# Designing a minibinder against a NIPSNAP domain-containing protein

The target is a NIPSNAP domain-containing protein from Myxococcia.

Target sequence: MADSGLLIGWDKVAAGRESHAVELWGEMLVYLRRLHAEGILDRFEPVLLGAHGGHLNGFVLVWGSLEHLEQLRNSEEFLLFNVRAQKTLDGFAVIRAHFGDEAAKILRLYGTA

Starting binder sequence: MSREEYKKLLVEELKLEEEDAEKLLDAFEKFGEENGVSLEELFNDFLFFALTIKATVPDPEKAAREIKELAEVVSREMEEYLEEKEES

Modelled complex:
């Protein structure tokens, strides 16, 4: 299992953008499953959150090598997806996630001064 | 869970027409066979986004129309992927 990931999350659908969100989510599902099938992503998990009244009302978590995730983030297809998502979903964010040994390395960097 | 049980959930819980549910499940099976992804995995992915729509859209009839659109988008995208792979 890769030690690197991305959290792809959002708060809610922007007002008046409900049909755009549906198109976006359908495309995202198939796109991420294609990347998983092609070996770019090691794992793909949509996560349904319990009720809470806060921000972040949904997210997808993906795992992949740092190299693959960097290639993905710089790809034209992903950049276009990000632009569309930012216009469609309030609070949309793609956030680096770190696990295992990668997380330990980052913690050590925070400890250096 | 069998394909027929998945179809029942799509029709009864998500209010898809039988024809739309069959088309979606056909796409799932073809895409899944080609890519080594189970029907269960693809159904659960779809269900996540369908439930997100239900939580976002309070009007049940509008939510049902949006879930139908989601099914159409997913079917189309999977079919397009399979066509591209066949041609390459």
């Amino acid at each position: 299992m890769a030690d690197s990931g991305l959290l792809i999350g959002w708060d809610k659908v922007a007002a008046g953008r409900e049909s755009h969100a549906v198109e976006l989510w359908g495309e995202m599902l198939v796109y991420l499953r294609r990347l998983h099938a092609e070996g770019i992503l090691d794992r793909f998990e949509p996560v349904l959150l319990g009720a809470h009244g806060g921000h972040l009302n949904g997210f997808v978590l993906v795992w992949g090598s740092l190299e693959h995730l960097e290639q993905l983030r710089n790809s034209e297809e992903f950049l276009l997806f990000n632009v569309r998502a930012q216009k469609t979903l309030d609070g949309f964010a793609v956030i680096r996630a770190h696990f295992g040994d990668e997380a330990a390395k980052i913690l050590r960097l925070y400890g250096t001064a | 869970m069998s394909r027929e049980e998945y179809k029942k959930l799509l029709v009864e819980e998500l209010k898809l027409e039988e024809e739309d549910a069959e088309k979606l499940l056909d796409a799932f099976e073809k895409f899944g066979e080609e890519n080594g992804v189970s029907l269960e995995e693809l159904f659960n992915d779809f269900l996540f986004f369908a439930l997100t729509i239900k939580a976002t859209v309070p009007d049940p009839e509008k939510a049902a129309r949006e879930i139908k659109e989601l099914a159409e988008v997913v079917s189309r995208e999977m079919e397009e992927y399979l066509e591209e792979k066949e041609e390459s």

All structures and binding outcomes here are computed predictions, with no experimental measurements behind them.

Candidate 1. The binder takes valine in place of Ile53, which touches the target's Val22 and Trp25, and methionine in place of Glu77, which lies against its Val30 and like-charged Glu27. Introduced into this binder, the pair is a neutral change for predicted binding, so the starting design remains the current lead. Val53 reaches only Trp25, while Met77 keeps both neighbors without the charge clash. A small loss may cancel a small gain.

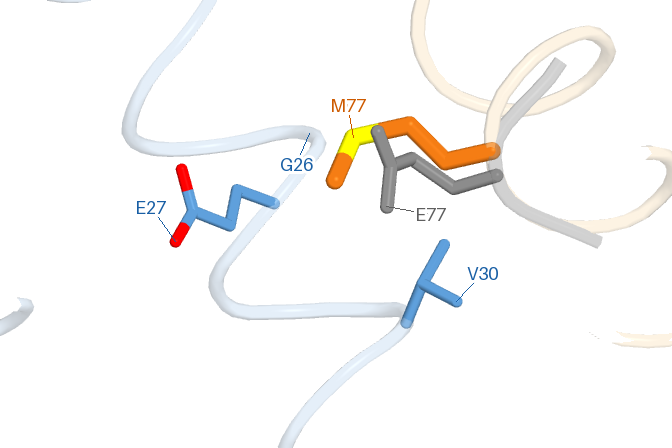
Methionine in place of Glu77 near the target's Gly26, Glu27 and Val30, with the old side chain gray, the new one orange and target residues blue. Each close-up shows one of several predicted models, with close polar atoms joined by dashes; the text goes by what most predictions agree on, which may be fewer bonds.

Candidate 2. Glutamate goes in place of Asp45, which touches the target's Leu29 and Phe44 and forms a salt bridge with its Arg33. Glutamine in place of Thr56 and tyrosine in place of Glu66 alter contacts with the target's Val13 and Val22, respectively. Predicted affinity is improved, and this becomes the current lead. On the target, Glu45 keeps the old contacts and adds Pro46, Gln56 reaches Lys12 and hydrogen-bonds to the Val13 backbone, and Tyr66 spreads across Glu18, Ser19 and Val22. The binder's Glu69 also gains a hydrogen bond to Ser19, and its Arg76 a salt bridge to Glu27. Longer reach probably helps, though no mutation can be credited alone.

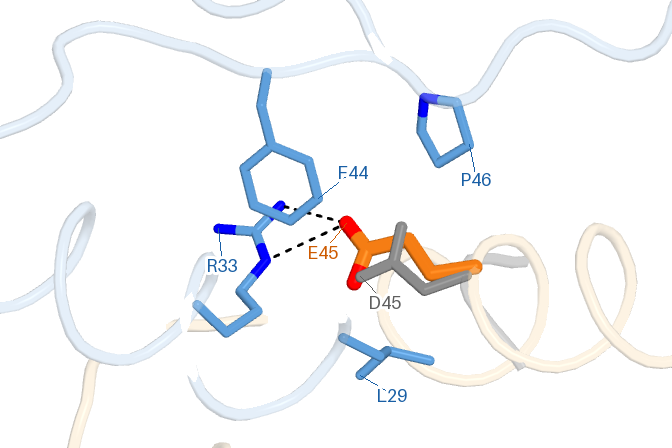
Glutamate in place of Asp45, with the target's Leu29, Arg33, Phe44 and Pro46.

Candidate 3. This one has phenylalanine in place of Asn35, beside the target's Ala37; alanine in place of Tyr66, which covers its Glu18, Ser19 and Val22; and glutamine in place of Glu69, which hydrogen-bonds to its Ser19. Predicted recognition of the target is about equal to that of the current lead, which stays. Phe35 still meets Ala37 and Ala66 only grazes Val22, but Gln69 adds contacts with Val22 and the Ser19 backbone. Either the tyrosine contributes little or the other mutations compensate.

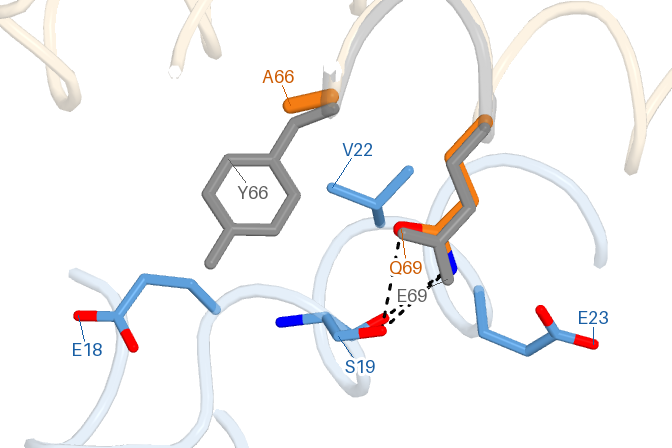
Glutamine in place of Glu69 and alanine in place of Tyr66, with the target's Glu18, Ser19, Val22 and Glu23.

Candidate 4. Here we have alanine in place of Thr52, against the target's Trp25; glutamate in place of Gln56, by its Lys12 and Val13; and aspartate in place of Glu77, by its Glu27 and Val30. Modelled binding is on par with that of the current lead, and nothing carries forward. Ala52 still touches Trp25, Glu56 preserves the backbone hydrogen bond, and Asp77 remains near the negative Glu27. The local chemistry changes little, which may explain the tie.

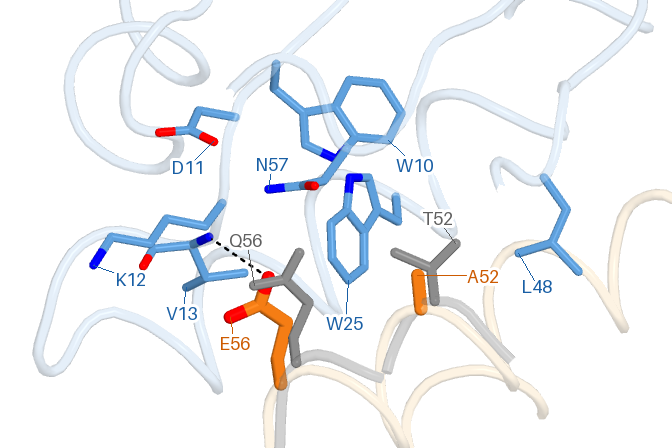
Glutamate in place of Gln56 and alanine in place of Thr52, with target residues including Lys12, Val13 and Trp25.

Candidate 5. Phenylalanine in place of Glu41 and tryptophan in place of Arg76 replace salt-bridge partners of the target's Arg33 and of its Glu23 and Glu27, respectively. Tyrosine goes in place of Phe48, which rests on the target's Trp10, Pro46, Val47 and Leu48. The combination sharply reduces predicted affinity and is dropped. Neither Phe41 nor Trp76 holds a lasting contact, while Tyr48 loses Trp10 but hydrogen-bonds to the Val47 backbone. The missing salt bridges are a plausible cause.

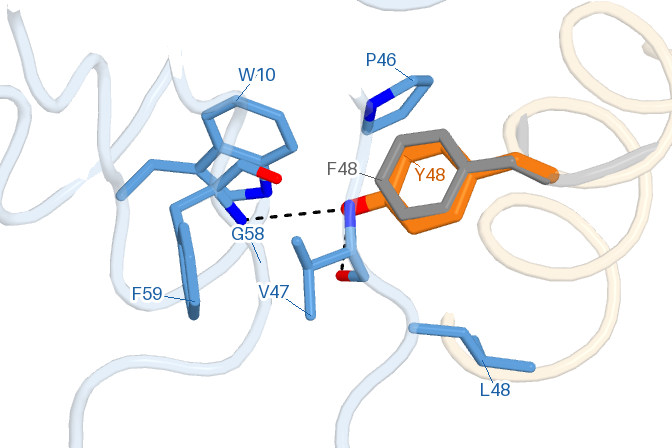
Tyrosine in place of Phe48, with target residues including Trp10, Pro46, Val47 and Leu48.

Candidate 6. The mutations are alanine in place of Glu45, partner to the target's Arg33; isoleucine in place of Phe49, which touches its Trp10, Trp25, Met28 and Leu29; and aspartate in place of Ile53, against its Val22 and Trp25. Together they are a major setback for predicted binding, and the current lead stands. No reliable binding arrangement emerges. Removing a salt bridge, shrinking an aromatic side chain and putting charge against a hydrophobic surface could each contribute.

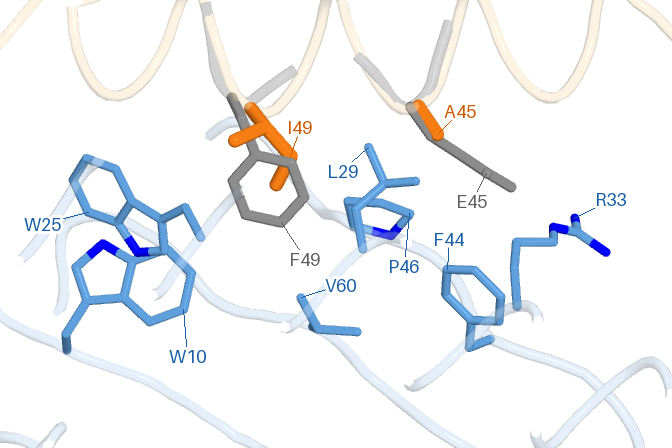
Isoleucine in place of Phe49 and alanine in place of Glu45, overlaid on the earlier pose near target residues including Trp25, Leu29 and Arg33.

Candidate 7. This binder carries leucine in place of Val37 and lysine in place of Glu45, both of which contact the target's Arg33, plus tyrosine in place of Leu51, which brushes its Leu48. Predicted affinity is severely compromised, so the set is discarded. The model cannot place the binder with confidence. In the earlier pose, Lys45 would bring positive charge up to Arg33, probably turning attraction into repulsion.

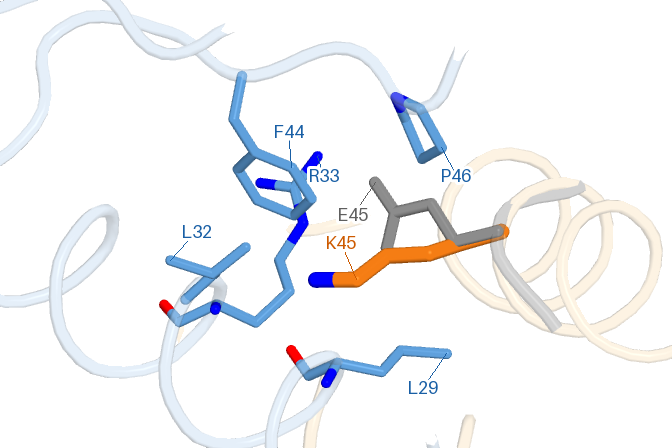
Lysine in place of Glu45, overlaid on the earlier pose near the target's Leu29, Leu32, Arg33, Phe44 and Pro46.

Candidate 8. Phenylalanine goes in place of Glu45 and also in place of Arg76, both of which form salt bridges. Leucine goes in place of Gln56, which hydrogen-bonds to the target's Val13 backbone. Predicted recognition is far poorer than in the current lead, which is kept. The binder's position is uncertain, but none of these hydrophobic side chains can make the polar bonds of the originals, and that likely matters.

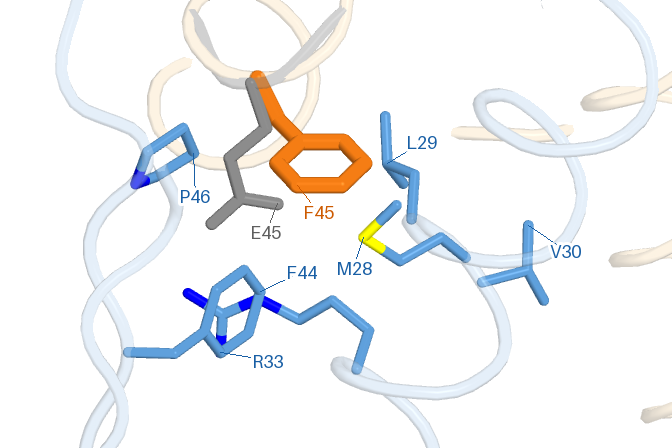
Phenylalanine in place of Glu45, overlaid on the earlier pose near target residues including Leu29, Arg33, Phe44 and Pro46.

Candidate 9. Next come histidine in place of Glu45, at the target's Arg33; asparagine in place of Tyr66, over its Glu18, Ser19 and Val22; and glutamate in place of Tyr81, against its Arg34. Binding is predicted to be much weaker than that of the current lead, and the candidate is set aside. There is no trustworthy complex to inspect. Since candidate 3 tolerates losing Tyr66, suspicion falls more on the missing acid at position 45, although position 81 could also matter.

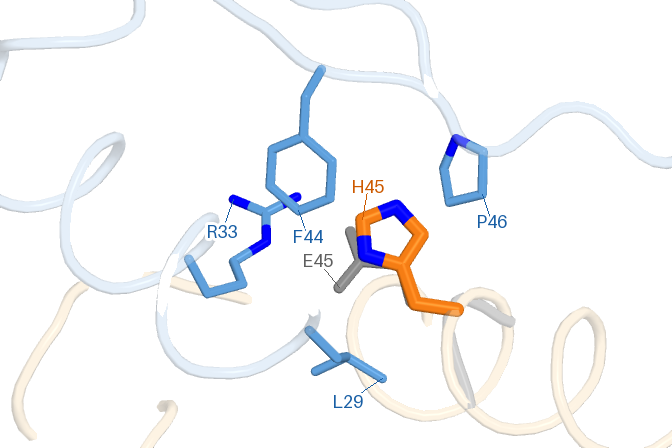
Histidine in place of Glu45, overlaid on the earlier pose near the target's Leu29, Arg33, Phe44 and Pro46.

Candidate 10. Leucine in place of Thr52 changes a contact with the target's Trp25. Arginine in place of Ala55 and lysine in place of Glu80 change residues with no stable target contact. The trio enhances predicted affinity and becomes the current lead. Leu52 now touches the target's Trp10, Trp25 and Leu48, while Arg55 lies along Leu48 and hydrogen-bonds to its Leu49 backbone. The binder's Gln56 trades the target's Lys12 for a hydrogen bond to Glu18, and Lys80 stays unengaged. Fuller hydrophobic packing and the added hydrogen bonds probably share the credit.

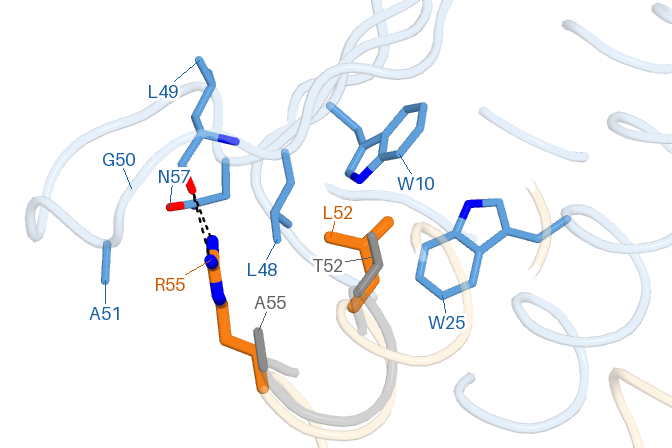
Leucine in place of Thr52 and arginine in place of Ala55, with target residues including Trp10, Trp25, Leu48 and Leu49.

Candidate 11. The binder gets glycine in place of Glu45, partner to the target's Arg33; lysine in place of Val73, against its Glu23 and Gly26; and aspartate in place of Glu77, by its Glu27 and Val30. These are a large setback for predicted binding and are not kept. Lys73 gains a salt bridge to Glu23 and Asp77 touches only Val30, but Gly45 loses Arg33 and hardly reaches the target's Leu29 and Pro46. The new charge pair apparently cannot make up for that, and glycine may also loosen the binder's helix.

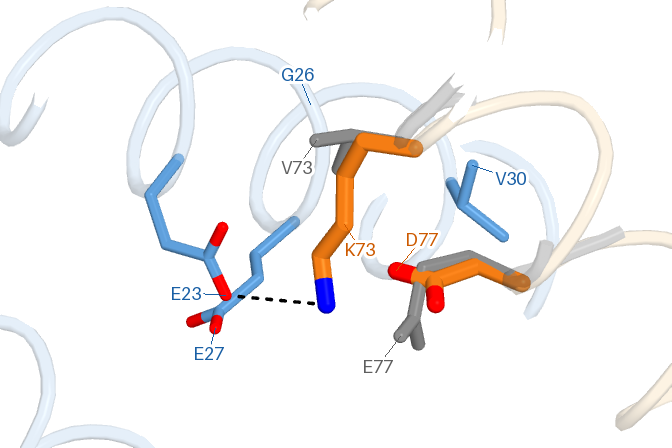
Lysine in place of Val73 and aspartate in place of Glu77, with the target's Glu23, Gly26, Glu27 and Val30.

Candidate 12. This set has tryptophan in place of Val37, beside the target's Arg33; asparagine in place of Phe48, which covers its Trp10 and Pro46 through Leu48; and arginine in place of Gln56, which hydrogen-bonds to its Val13 and Glu18. Expected affinity is badly compromised, leaving the current lead unchanged. The prediction settles on no dependable placement. Small, polar asparagine seems a poor cover for that hydrophobic patch, though the two bulkier replacements may also interfere.

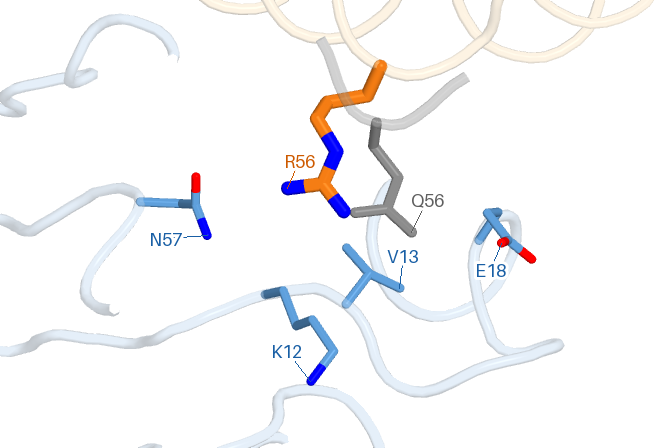
Arginine in place of Gln56, with the target's Lys12, Val13, Glu18 and Asn57.

Candidate 13. Tyrosine goes in place of Val37, next to the target's Arg33, with leucine in place of Phe48 and methionine in place of Phe49, two rings that share its Trp10 and cover neighboring hydrophobic residues. Predicted recognition is poorer than in the current lead, so none is adopted. Tyr37 hydrogen-bonds to the target's His36 and the backbone of Arg33 and Ala37. However, both ring replacements lose Trp10, Met49 also loses the target's Met28, and the binder's Glu41 loses its salt bridge. Thinner central packing may outweigh the new bonds.

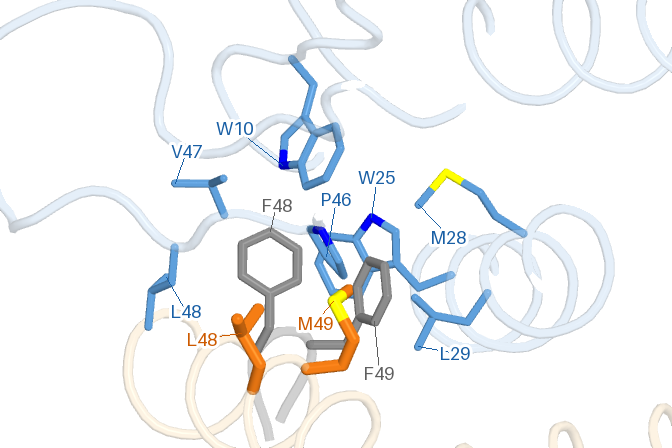
Leucine in place of Phe48 and methionine in place of Phe49, with target residues including Trp10, Trp25, Met28 and Pro46.

Candidate 14. Lysine goes in place of Arg55, which contacts the target's Leu48 and Leu49 backbone, and in place of Glu69, which contacts its Ser19 and Val22 near the like-charged Glu23. Computed binding is on par with that of the current lead, which stays. Lys69 keeps Ser19 and Val22 without the repulsion, while Lys55 exchanges arginine's contacts for a hydrogen bond to the target's Asn57. The two effects may offset each other.

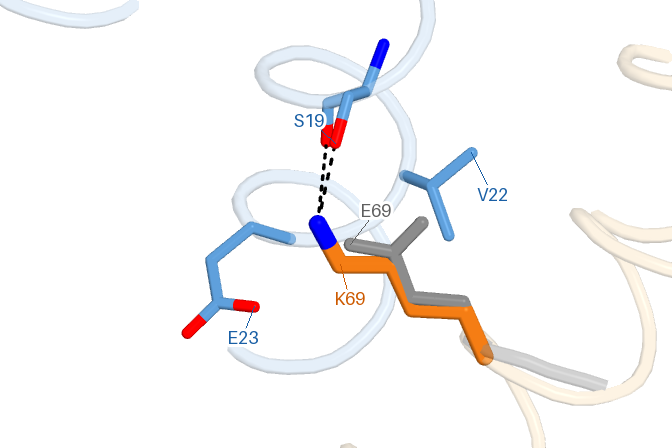
Lysine in place of Glu69, with the target's Ser19, Val22 and Glu23.

Candidate 15. The mutations are phenylalanine in place of Val37, at the target's Arg33; arginine in place of Leu70, against its Val22 and Trp25; and leucine in place of Glu77, by its Glu27 and Val30. They greatly reduce predicted affinity and are dropped. No convincing docked structure results. Burying arginine's charge against hydrophobic residues is a likely problem, though a bulky ring at position 37 may add to it.

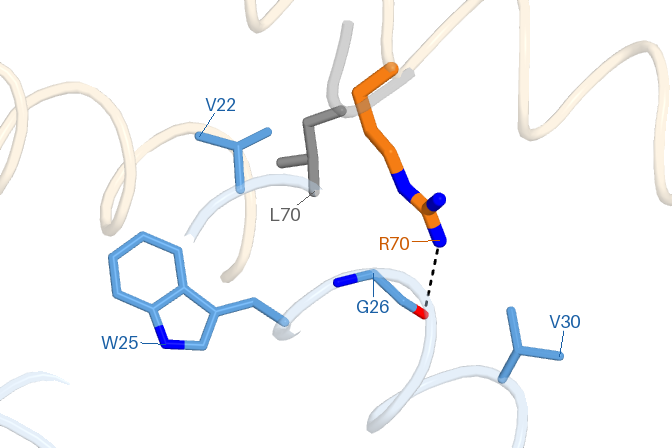
Arginine in place of Leu70, with the target's Val22, Trp25, Gly26 and Val30.

Candidate 16. Glutamate goes in place of Leu51, which touches the target's Leu48, and lysine in place of Glu69, which contacts its Ser19 and Val22 close to Glu23. The pair is an improvement for predicted binding and becomes the current lead. Both new side chains keep the old contacts, and the repulsion from Glu23 disappears. Unlike candidate 14, this one combines Lys69 with Arg55, which may let the charge relief show. The contacts do not explain any contribution from Glu51.

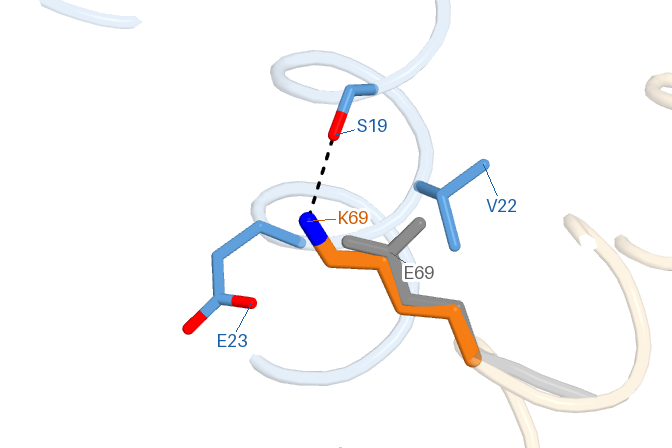
Lysine in place of Glu69, beside the target's Ser19, Val22 and Glu23.

Candidate 17. This binder has aspartate in place of Glu41, salt-bridged to the target's Arg33; tyrosine in place of Phe48, on its Pro46, Val47, Leu48 and Gly58; and aspartate in place of Glu77, by its Glu27 and Val30. Predicted affinity is essentially unaltered, and the current lead stands. Asp41 only skims Arg33, Tyr48 trades Gly58 for a hydrogen bond to the target's Phe59 backbone, and Asp77 remains near Glu27. This suggests that candidate 5 suffers more from its mutations at positions 41 and 76 than from tyrosine.

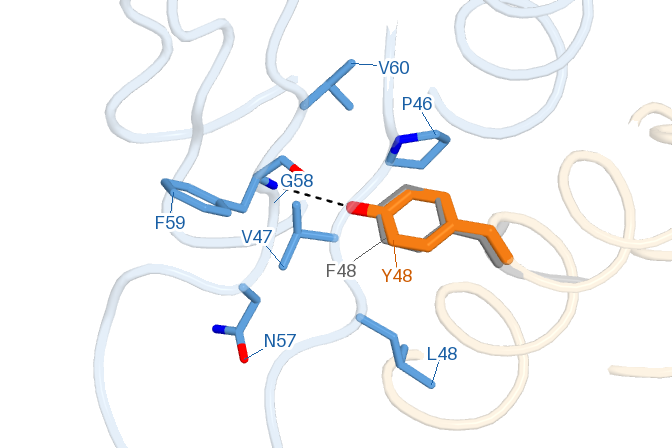
Tyrosine in place of Phe48, with target residues including Pro46, Val47, Leu48, Gly58 and Phe59.

The best design overall is candidate 16, which combines its own mutations with those of candidates 2 and 10. It has a confidently modelled interface and far better predicted binding than the start.

Final binder sequence: MSREEYKKLLVEELKLEEEDAEKLLDAFEKFGEENGVSLEELFNEFLFFAELIKRQVPDPEKAARYIKKLAEVVSREMEKYLEEKEES

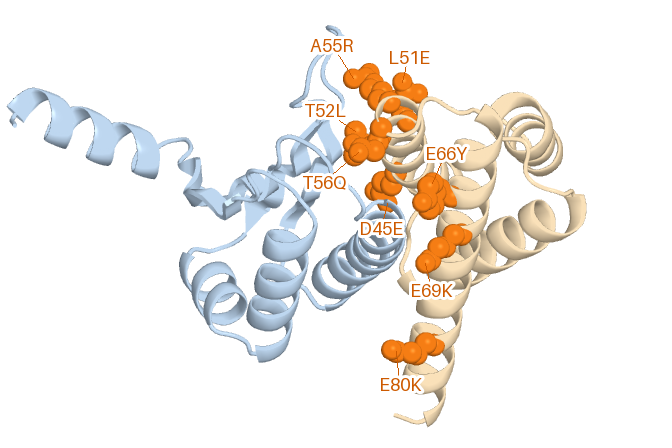
The final complex, with the target pale blue, the binder pale orange and side chains that differ from the start as orange spheres.

The predictions favor a hydrophobic center carried by two binder helices. Aromatic rings at binder positions 48 and 49 cover the target's Pro46 through Leu48 and its Trp25, Met28 and Leu29. The binder's Leu52, Ile53 and Leu70 supply nonpolar side chains around Trp25.

Around that center, they favor an acid at binder position 45 facing the target's Arg33, with Glu41 in support. The binder's Arg76 pairs with the target's Glu23 and Glu27, and its Lys69 avoids repelling Glu23. Long polar side chains at binder positions 55 and 56 reach the backbone of target loops, while positions 66 and 77 appear more forgiving.

The predictions argue against removing the acid at position 45, shrinking the central rings, putting charge at 53 or 70, or swapping Arg76 for an aromatic residue. Each of these appears only alongside other mutations, so the individual costs remain inferences.